Client: Which surface of the target does the binder cover?

Consultant: A face where helices lie beside a few strands, on an mRNA interferase toxin of the RelE/StbE family from the Parcubacteria group. All structures and binding effects here come from evaluating modelled interfaces, and none is measured.

Client: The target sequence is: MKIFQSNKFERSLKKLPRHTIEKAIERIFLFEQNPFDRRLDTHKLHGKLKNLWSFSVIDRIRVLFEFDKSDVILLDIGDHDLYR

The starting minibinder, 85 residues long, is: NSEERQFDLMVEAFVLRLKLRRVAASMREAIAKIEGYKSGRIKAPNWREKMAQERDILAEGPEEYARLEAEYERVARELAEALAQ

Folding the sequences together gives this model.
Amino acid sequence: MKIFQSNKFERSLKKLPRHTIEKAIERIFLFEQNPFDRRLDTHKLHGKLKNLWSFSVIDRIRVLFEFDKSDVILLDIGDHDLYR
Amino acid sequence: NSEERQFDLMVEAFVLRLKLRRVAASMREAIAKIEGYKSGRIKAPNWREKMAQERDILAEGPEEYARLEAEYERVARELAEALAQ
């Protein structure tokens, strides 16, 4: 499984507070080992975001991603505003 | 400040590594698709056109990889210098 990122993910990541960025990088390494590790609270989204997924970073911060066959594309990171 | 700059460099190095992985992966995938079209394993009415698109990826990929690798090396060098202070 290979992990890729969108330009939006990169921009959103760099805007986060330092401790949140550190946690996000740690959680992405964990996700690479096991996308469904319980600590990640990984789940599929519904409705207009069908086929998109998210996993937890810290507090209300989540990563929005999609599967592309056996690979993953990180699409965005942030709080509830990700879904607007 | 020096600590904030070091952190920004570490984040940039992380991002650049992911970009390098994507370019490398796209070139490997293009090679596999070209082999599939040439062998007949992948069948499509317009396979020559599709194969030409994959060849374009291979033509552009090394330059993009070299550009990203040079940026990664710059970031890594600046980080090493900052940490040695």

For the opening round, true or false: F14K binds less tightly than the starting design.

Consultant: True, it is predicted to bind less tightly. The mutation puts a charge in place of an aromatic ring on the binder's first helix. Neither version docks convincingly, so contacts cannot explain the difference. The starting design stays.

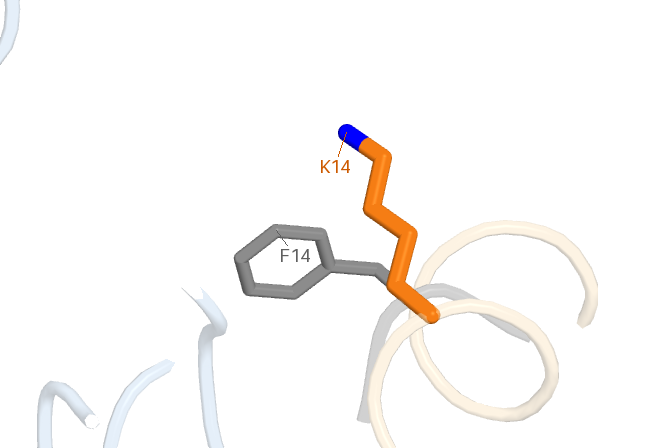
F14K, with the old binder overlaid on the new pose and no target residue near enough to draw; close-ups show old side chains gray, new ones orange and target residues blue. Each close-up shows one of several predicted models, with close polar atoms joined by dashes; a bond that most other predictions lack is treated as absent in the text.

Client: Suppose R21N+L83R is introduced. What happens to binding?

Consultant: It is predicted to improve greatly, and a credible complex appears. Asn21, on the first helix, rests against the target's Lys2 and Phe4 and hydrogen-bonds to the backbone of Ile3. Arg83, on the second helix, makes no lasting contact. A short amide suits an exposed strand backbone, so Asn21 is the likelier cause, though neither mutation is tested alone. Both carry forward.

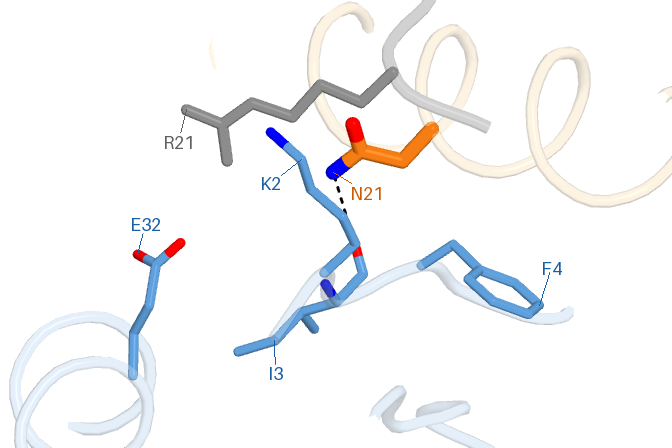
R21N with the target's Lys2, Ile3, Phe4 and Glu32.

Client: Is E4Y+L18P a poorer binder than the best design so far?

Consultant: Yes, a far poorer one in the prediction. Binder position 4 only grazes the target's Arg18 either way. Binder Leu18 lies against the target's Ile3, Phe4 and Gln5, whereas proline misses Ile3 and may distort the helix. The binder's Arg22 also loses its hydrogen bond to Asn7, and Arg28 its salt bridge to Asp71.

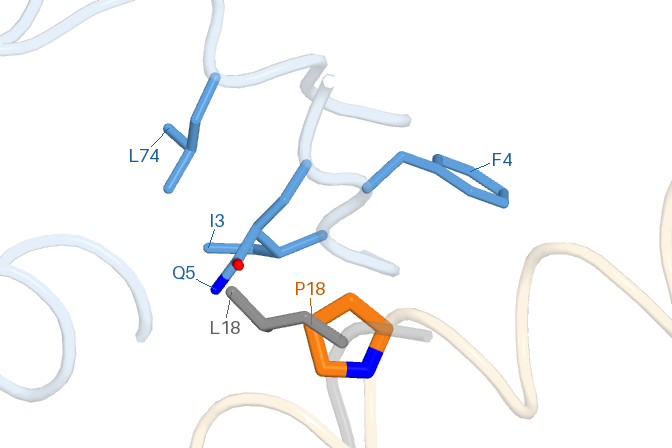
L18P with the target's Ile3, Phe4, Gln5 and Leu74.

Client: Assess whether V15I+A32E damages binding.

Consultant: It doesn't; predicted binding improves. Both sit on the first helix. Ile15 leans on the target's Glu10 as valine does, with slightly more bulk. Binder Glu32 forms a salt bridge with the target's Lys69, where alanine has no stable partner. Either could supply the gain, and both are kept.

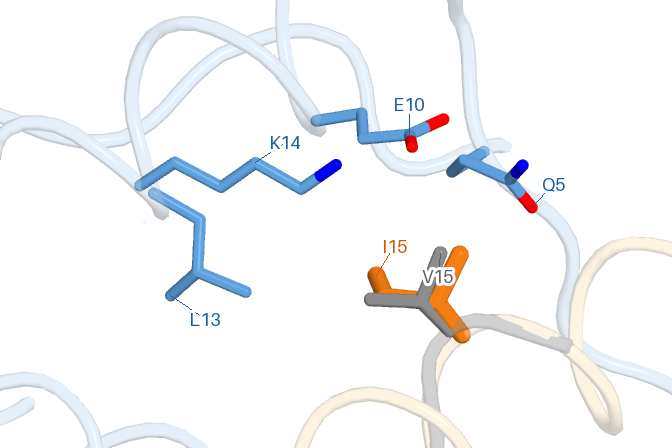
V15I with the target's Gln5, Glu10, Leu13 and Lys14.

Client: True or false: L18A+R28K binds less tightly than the best design so far.

Consultant: True, far less tightly by prediction, with no reliable docking. Alanine is probably too small to replace Leu18 against the target's Ile3, Phe4 and Gln5. Lysine keeps Arg28's charge but may pair less well with the target's Asp71. The two effects cannot be separated.

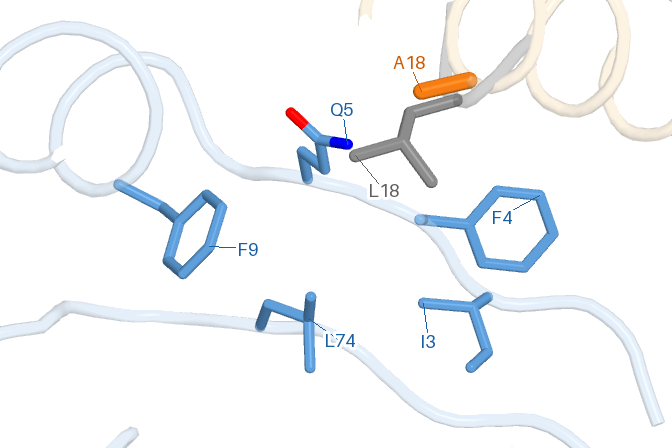
L18A with the target's Ile3, Phe4, Gln5, Phe9 and Leu74.

Client: What would L18H+R28K do?

Consultant: It is expected to weaken binding sharply, again leaving no trustworthy complex. Histidine restores bulk, but its flat, polar ring may fit the target's strand poorly. Since this round and the previous one share R28K, neither convicts position 18 alone.

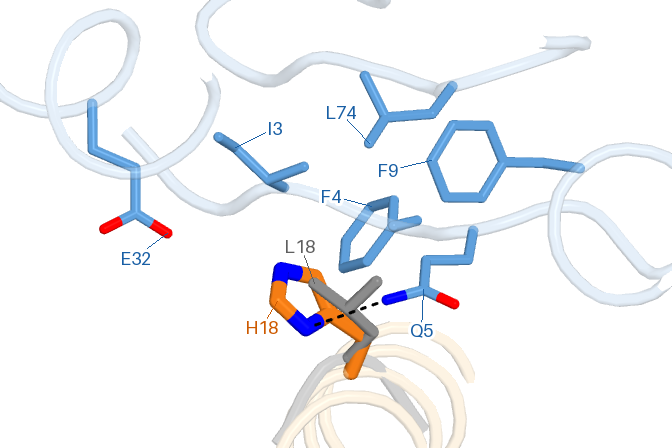
L18H with the target's Ile3, Phe4, Gln5 and Phe9.

Client: Is M10I+F14V a poorer binder?

Consultant: Yes, much poorer as modelled, and its placement becomes uncertain. On the first helix, Met10 meets the target's Ile25, while Phe14 covers Leu13, Ile25 and Ile28. The replacements are still hydrophobic, but shorter and branched near the backbone, so they probably cannot fill this greasy patch.

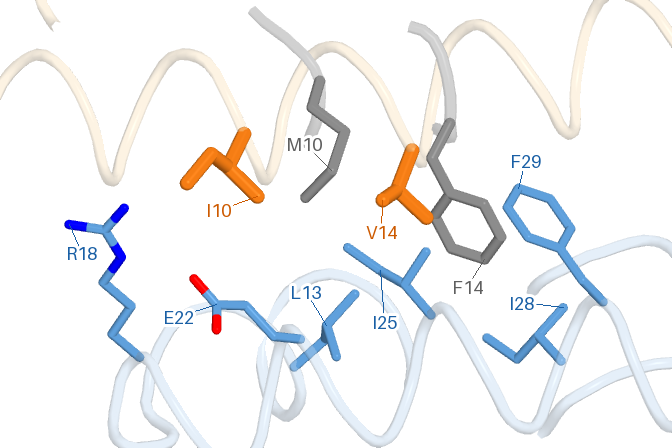
M10I+F14V with the target's Leu13, Ile25, Ile28 and Phe29.

Client: Assess whether N21W+R22Y harms binding.

Consultant: It does; predicted binding suffers badly. Asn21 and Arg22 hydrogen-bond to the target's Ile3 and Gln5 backbone, and Arg22 also to Asn7. The aromatics make none of these bonds: Trp21 lies on Met1 and Lys2, and Tyr22 on Lys2 and Phe4. The binder moves, pulling Leu18 off Ile3 and Phe4, and new contacts elsewhere evidently fail to compensate.

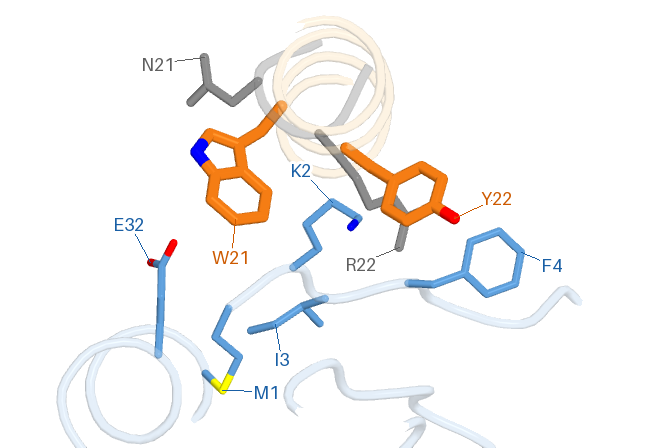
N21W+R22Y with the target's Met1, Lys2, Ile3 and Phe4, the old binder overlaid on the new pose.

Client: True or false: N21D+R28L binds less tightly than the best design so far.

Consultant: True, and the computed loss is large. Asp21 touches the target's Phe4 but loses the bond to Ile3, plausibly because it lacks asparagine's hydrogen-bond donor. Leu28 cannot pair with the target's Asp71. The binder's Glu32 also parts from Lys69, and its Phe14 from Leu13.

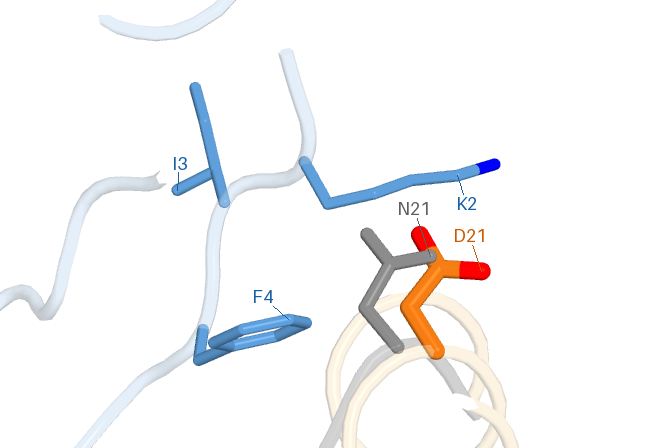
N21D with the target's Lys2, Ile3 and Phe4.

Client: Suppose the binder carries E4D+R22A. What follows?

Consultant: Binding would probably weaken. Asp4, early in the first helix, gains a salt bridge with the target's Arg18, which glutamate only brushes. Ala22 still touches the target's Phe4 but gives up the hydrogen bonds to Gln5 and Asn7. That loss seems to outweigh the new charge pair.

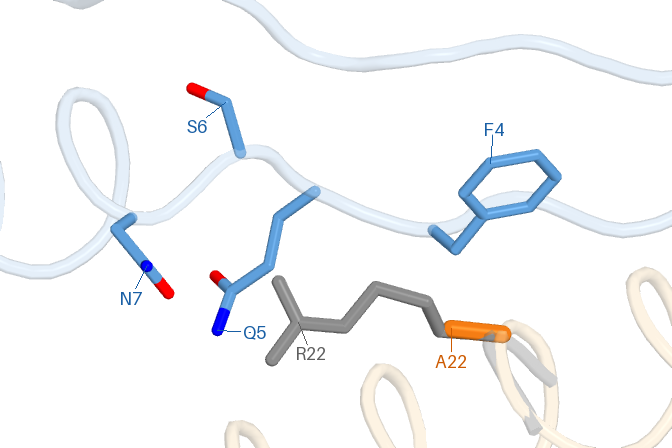
R22A with the target's Phe4, Gln5, Ser6 and Asn7.

Client: Is R28Y+E32Q a poorer binder?

Consultant: Yes, it is predicted to be far poorer. The binder's Arg28 and Glu32 pair with the target's Asp71 and Lys69, and neither neutral replacement finds a lasting partner. Binder Leu18 also slips off Phe4. Charge pairing seems useful at this end, though the share of each bridge is unclear.

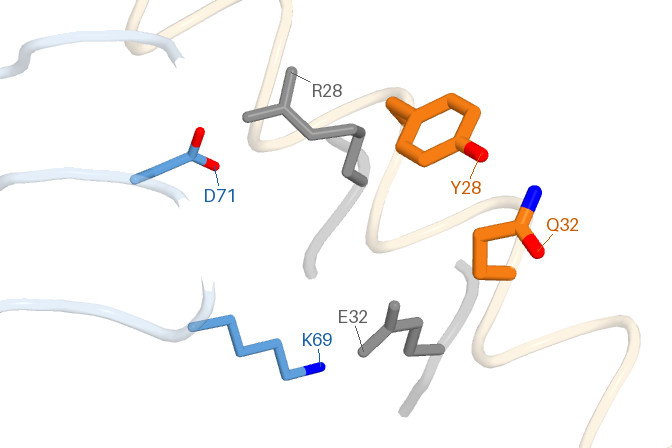
R28Y+E32Q with the target's Lys69 and Asp71.

Client: Assess whether F7R+R28V damages binding.

Consultant: It doesn't; computed binding is about level. Phe7, on the first helix, lies against the target's Arg18, Ile21 and Glu22. Arg7 keeps Arg18 and Ile21 and hydrogen-bonds to the backbone of Lys14. Val28 loses the Asp71 bridge, but the binder repositions, and its Glu3 and Gln6 engage the target's Arg18. Those gains may offset the loss, so Arg28 is not always essential. The best design so far is unchanged.

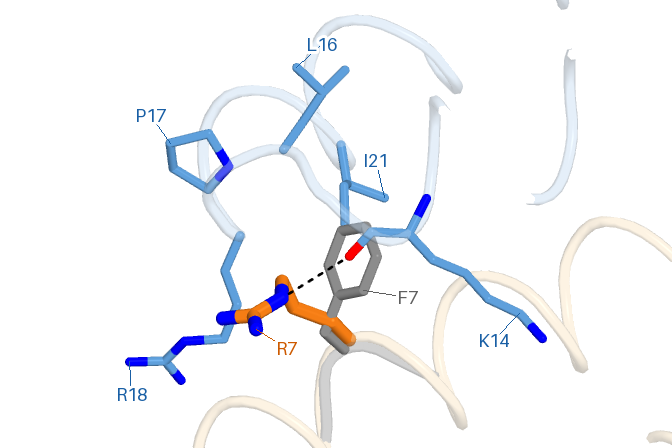
F7R with the target's Lys14, Arg18 and Ile21, the old binder overlaid on the new pose.

Client: True or false: V11W+L18T binds less tightly than the best design so far.

Consultant: True, by a wide predicted margin. Val11, on the first helix, skims the target's Ile21 and Ile25, while tryptophan presses against Leu13, Lys14 and Ile21. Thr18 trades leucine's packing along the strand for a hydrogen bond to the target's Gln5. The binder's Ile15 and Lys19 lose Glu10, and Arg22 loses Asn7. The large ring may prop the helix away, or threonine may be too small and polar.

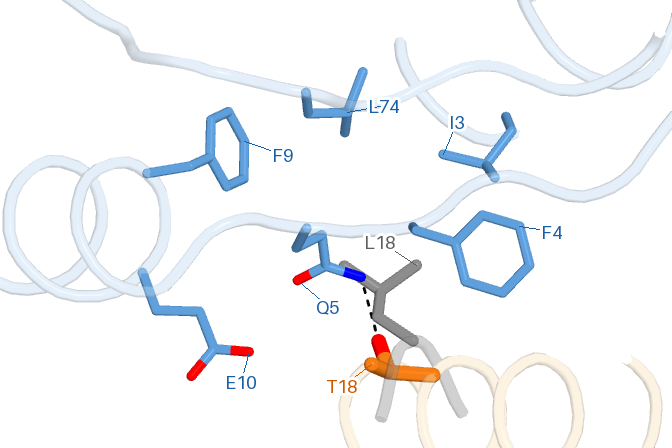
L18T with the target's Ile3, Phe4, Gln5 and Glu10.

Client: What happens with V11A+F14L?

Consultant: Binding is expected to fall steeply, and no convincing arrangement remains. Both side chains shrink over the target's hydrophobic patch. Val11 has little contact to lose, so I suspect the missing Phe14 ring against the target's Leu13, Ile25 and Ile28, although this pair cannot prove it.

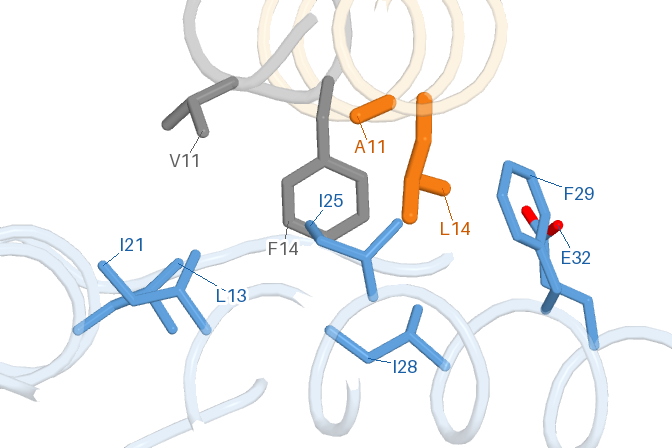
V11A+F14L with the target's Leu13, Ile21, Ile25 and Ile28.

Client: Is L18Q+R28Y a poorer binder?

Consultant: Yes, far poorer by prediction, with no dependable fit. Glutamine puts a polar tip where leucine meets the target's Ile3, Phe4 and Gln5, and tyrosine removes the charge facing Asp71. Every replacement of binder Leu18 so far fares badly, but always alongside another mutation.

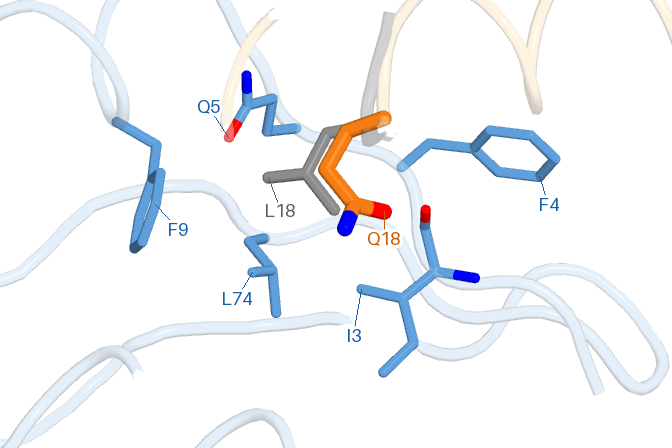
L18Q with the target's Ile3, Phe4, Gln5 and Phe9.

Client: Assess whether K19R damages binding.

Consultant: It doesn't; modelled binding improves. Arg19, on the first helix, keeps lysine's salt bridge with the target's Glu10, and binder Arg22 now joins in. Arginine's broad charged group may organize this cluster better, apparently outweighing the nearby positive charge of the target's Lys14 and binder Leu18's lost contact with Phe4. The mutation is kept.

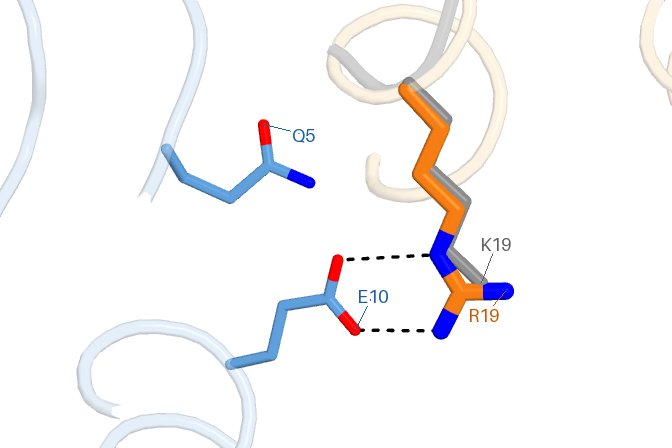
K19R with the target's Gln5 and Glu10.

Client: True or false: R22N binds less tightly than the best design so far.

Consultant: True, far less tightly in the prediction. Arg22 lies on the target's Phe4, hydrogen-bonds to the Gln5 backbone and Asn7, and pairs with Glu10. Asparagine only brushes Lys2, Ile3 and Phe4, and the binder slides, taking Met10 off the target's Ile25. This lone mutation shows that Arg22 matters, probably for both reach and charge.

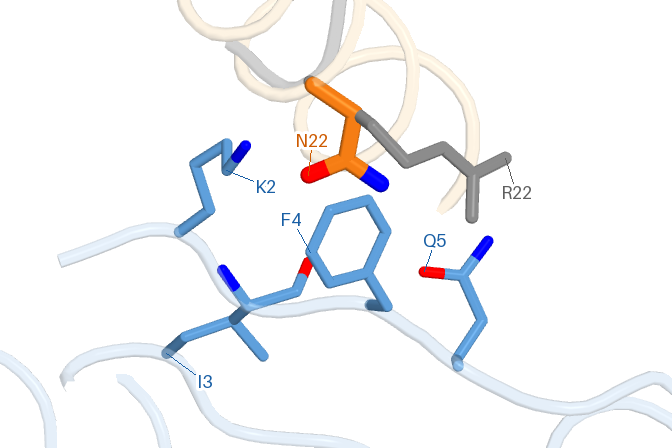
R22N with the target's Lys2, Ile3, Phe4 and Gln5, the old binder overlaid on the new pose.

Client: Suppose N1S+I31V is introduced. What changes?

Consultant: Probably very little in binding. Position 1 is on the binder's opening loop and position 31 on its first helix, and neither holds onto the target before or after. These mutations are not kept.

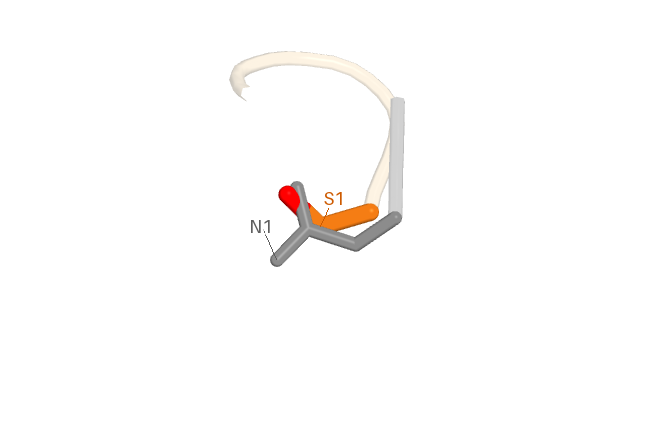
N1S, with no target residue near enough to draw.

Client: Which design comes out best overall?

Consultant: The one combining V15I+K19R+R21N+A32E+L83R, which has a confidently modelled interface and is predicted to bind far better than the start.

Its sequence is: NSEERQFDLMVEAFILRLRLNRVAASMREAIEKIEGYKSGRIKAPNWREKMAQERDILAEGPEEYARLEAEYERVARELAEARAQ

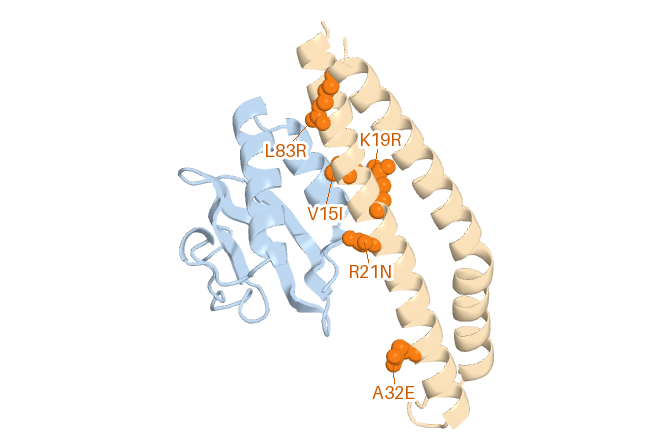
The final complex, with the target pale blue, the binder pale orange and side chains that differ from the start as orange spheres.

Client: What does this target want from a binder?

Consultant: The predictions favor one helix offering both hydrophobic packing and well-placed polar groups. On the hydrophobic side, they favor the binder's large Phe14 and flexible Met10 over the target's patch around Ile25, with Leu18 against Ile3 and Gln5. Phe7 covers the target's Ile21, though arginine there is tolerated in one repositioned variant.

On the polar side, they favor Asn21 bonding to the target's Ile3 backbone, and long, positive Arg22 reaching Gln5, Asn7 and Glu10. Binder Arg19 also pairs with Glu10, with Ile15 alongside, and Arg28 pairs with Asp71. Binder Glu32 is less certain, since its bridge to Lys69 is not among the final contacts.

They disfavor shortening Arg22, the clearest case because it is tested alone. Paired mutations also argue against shrinking Met10 or Phe14, putting proline or small or polar residues at 18, and placing aromatics or an acid where Asn21 meets the strand.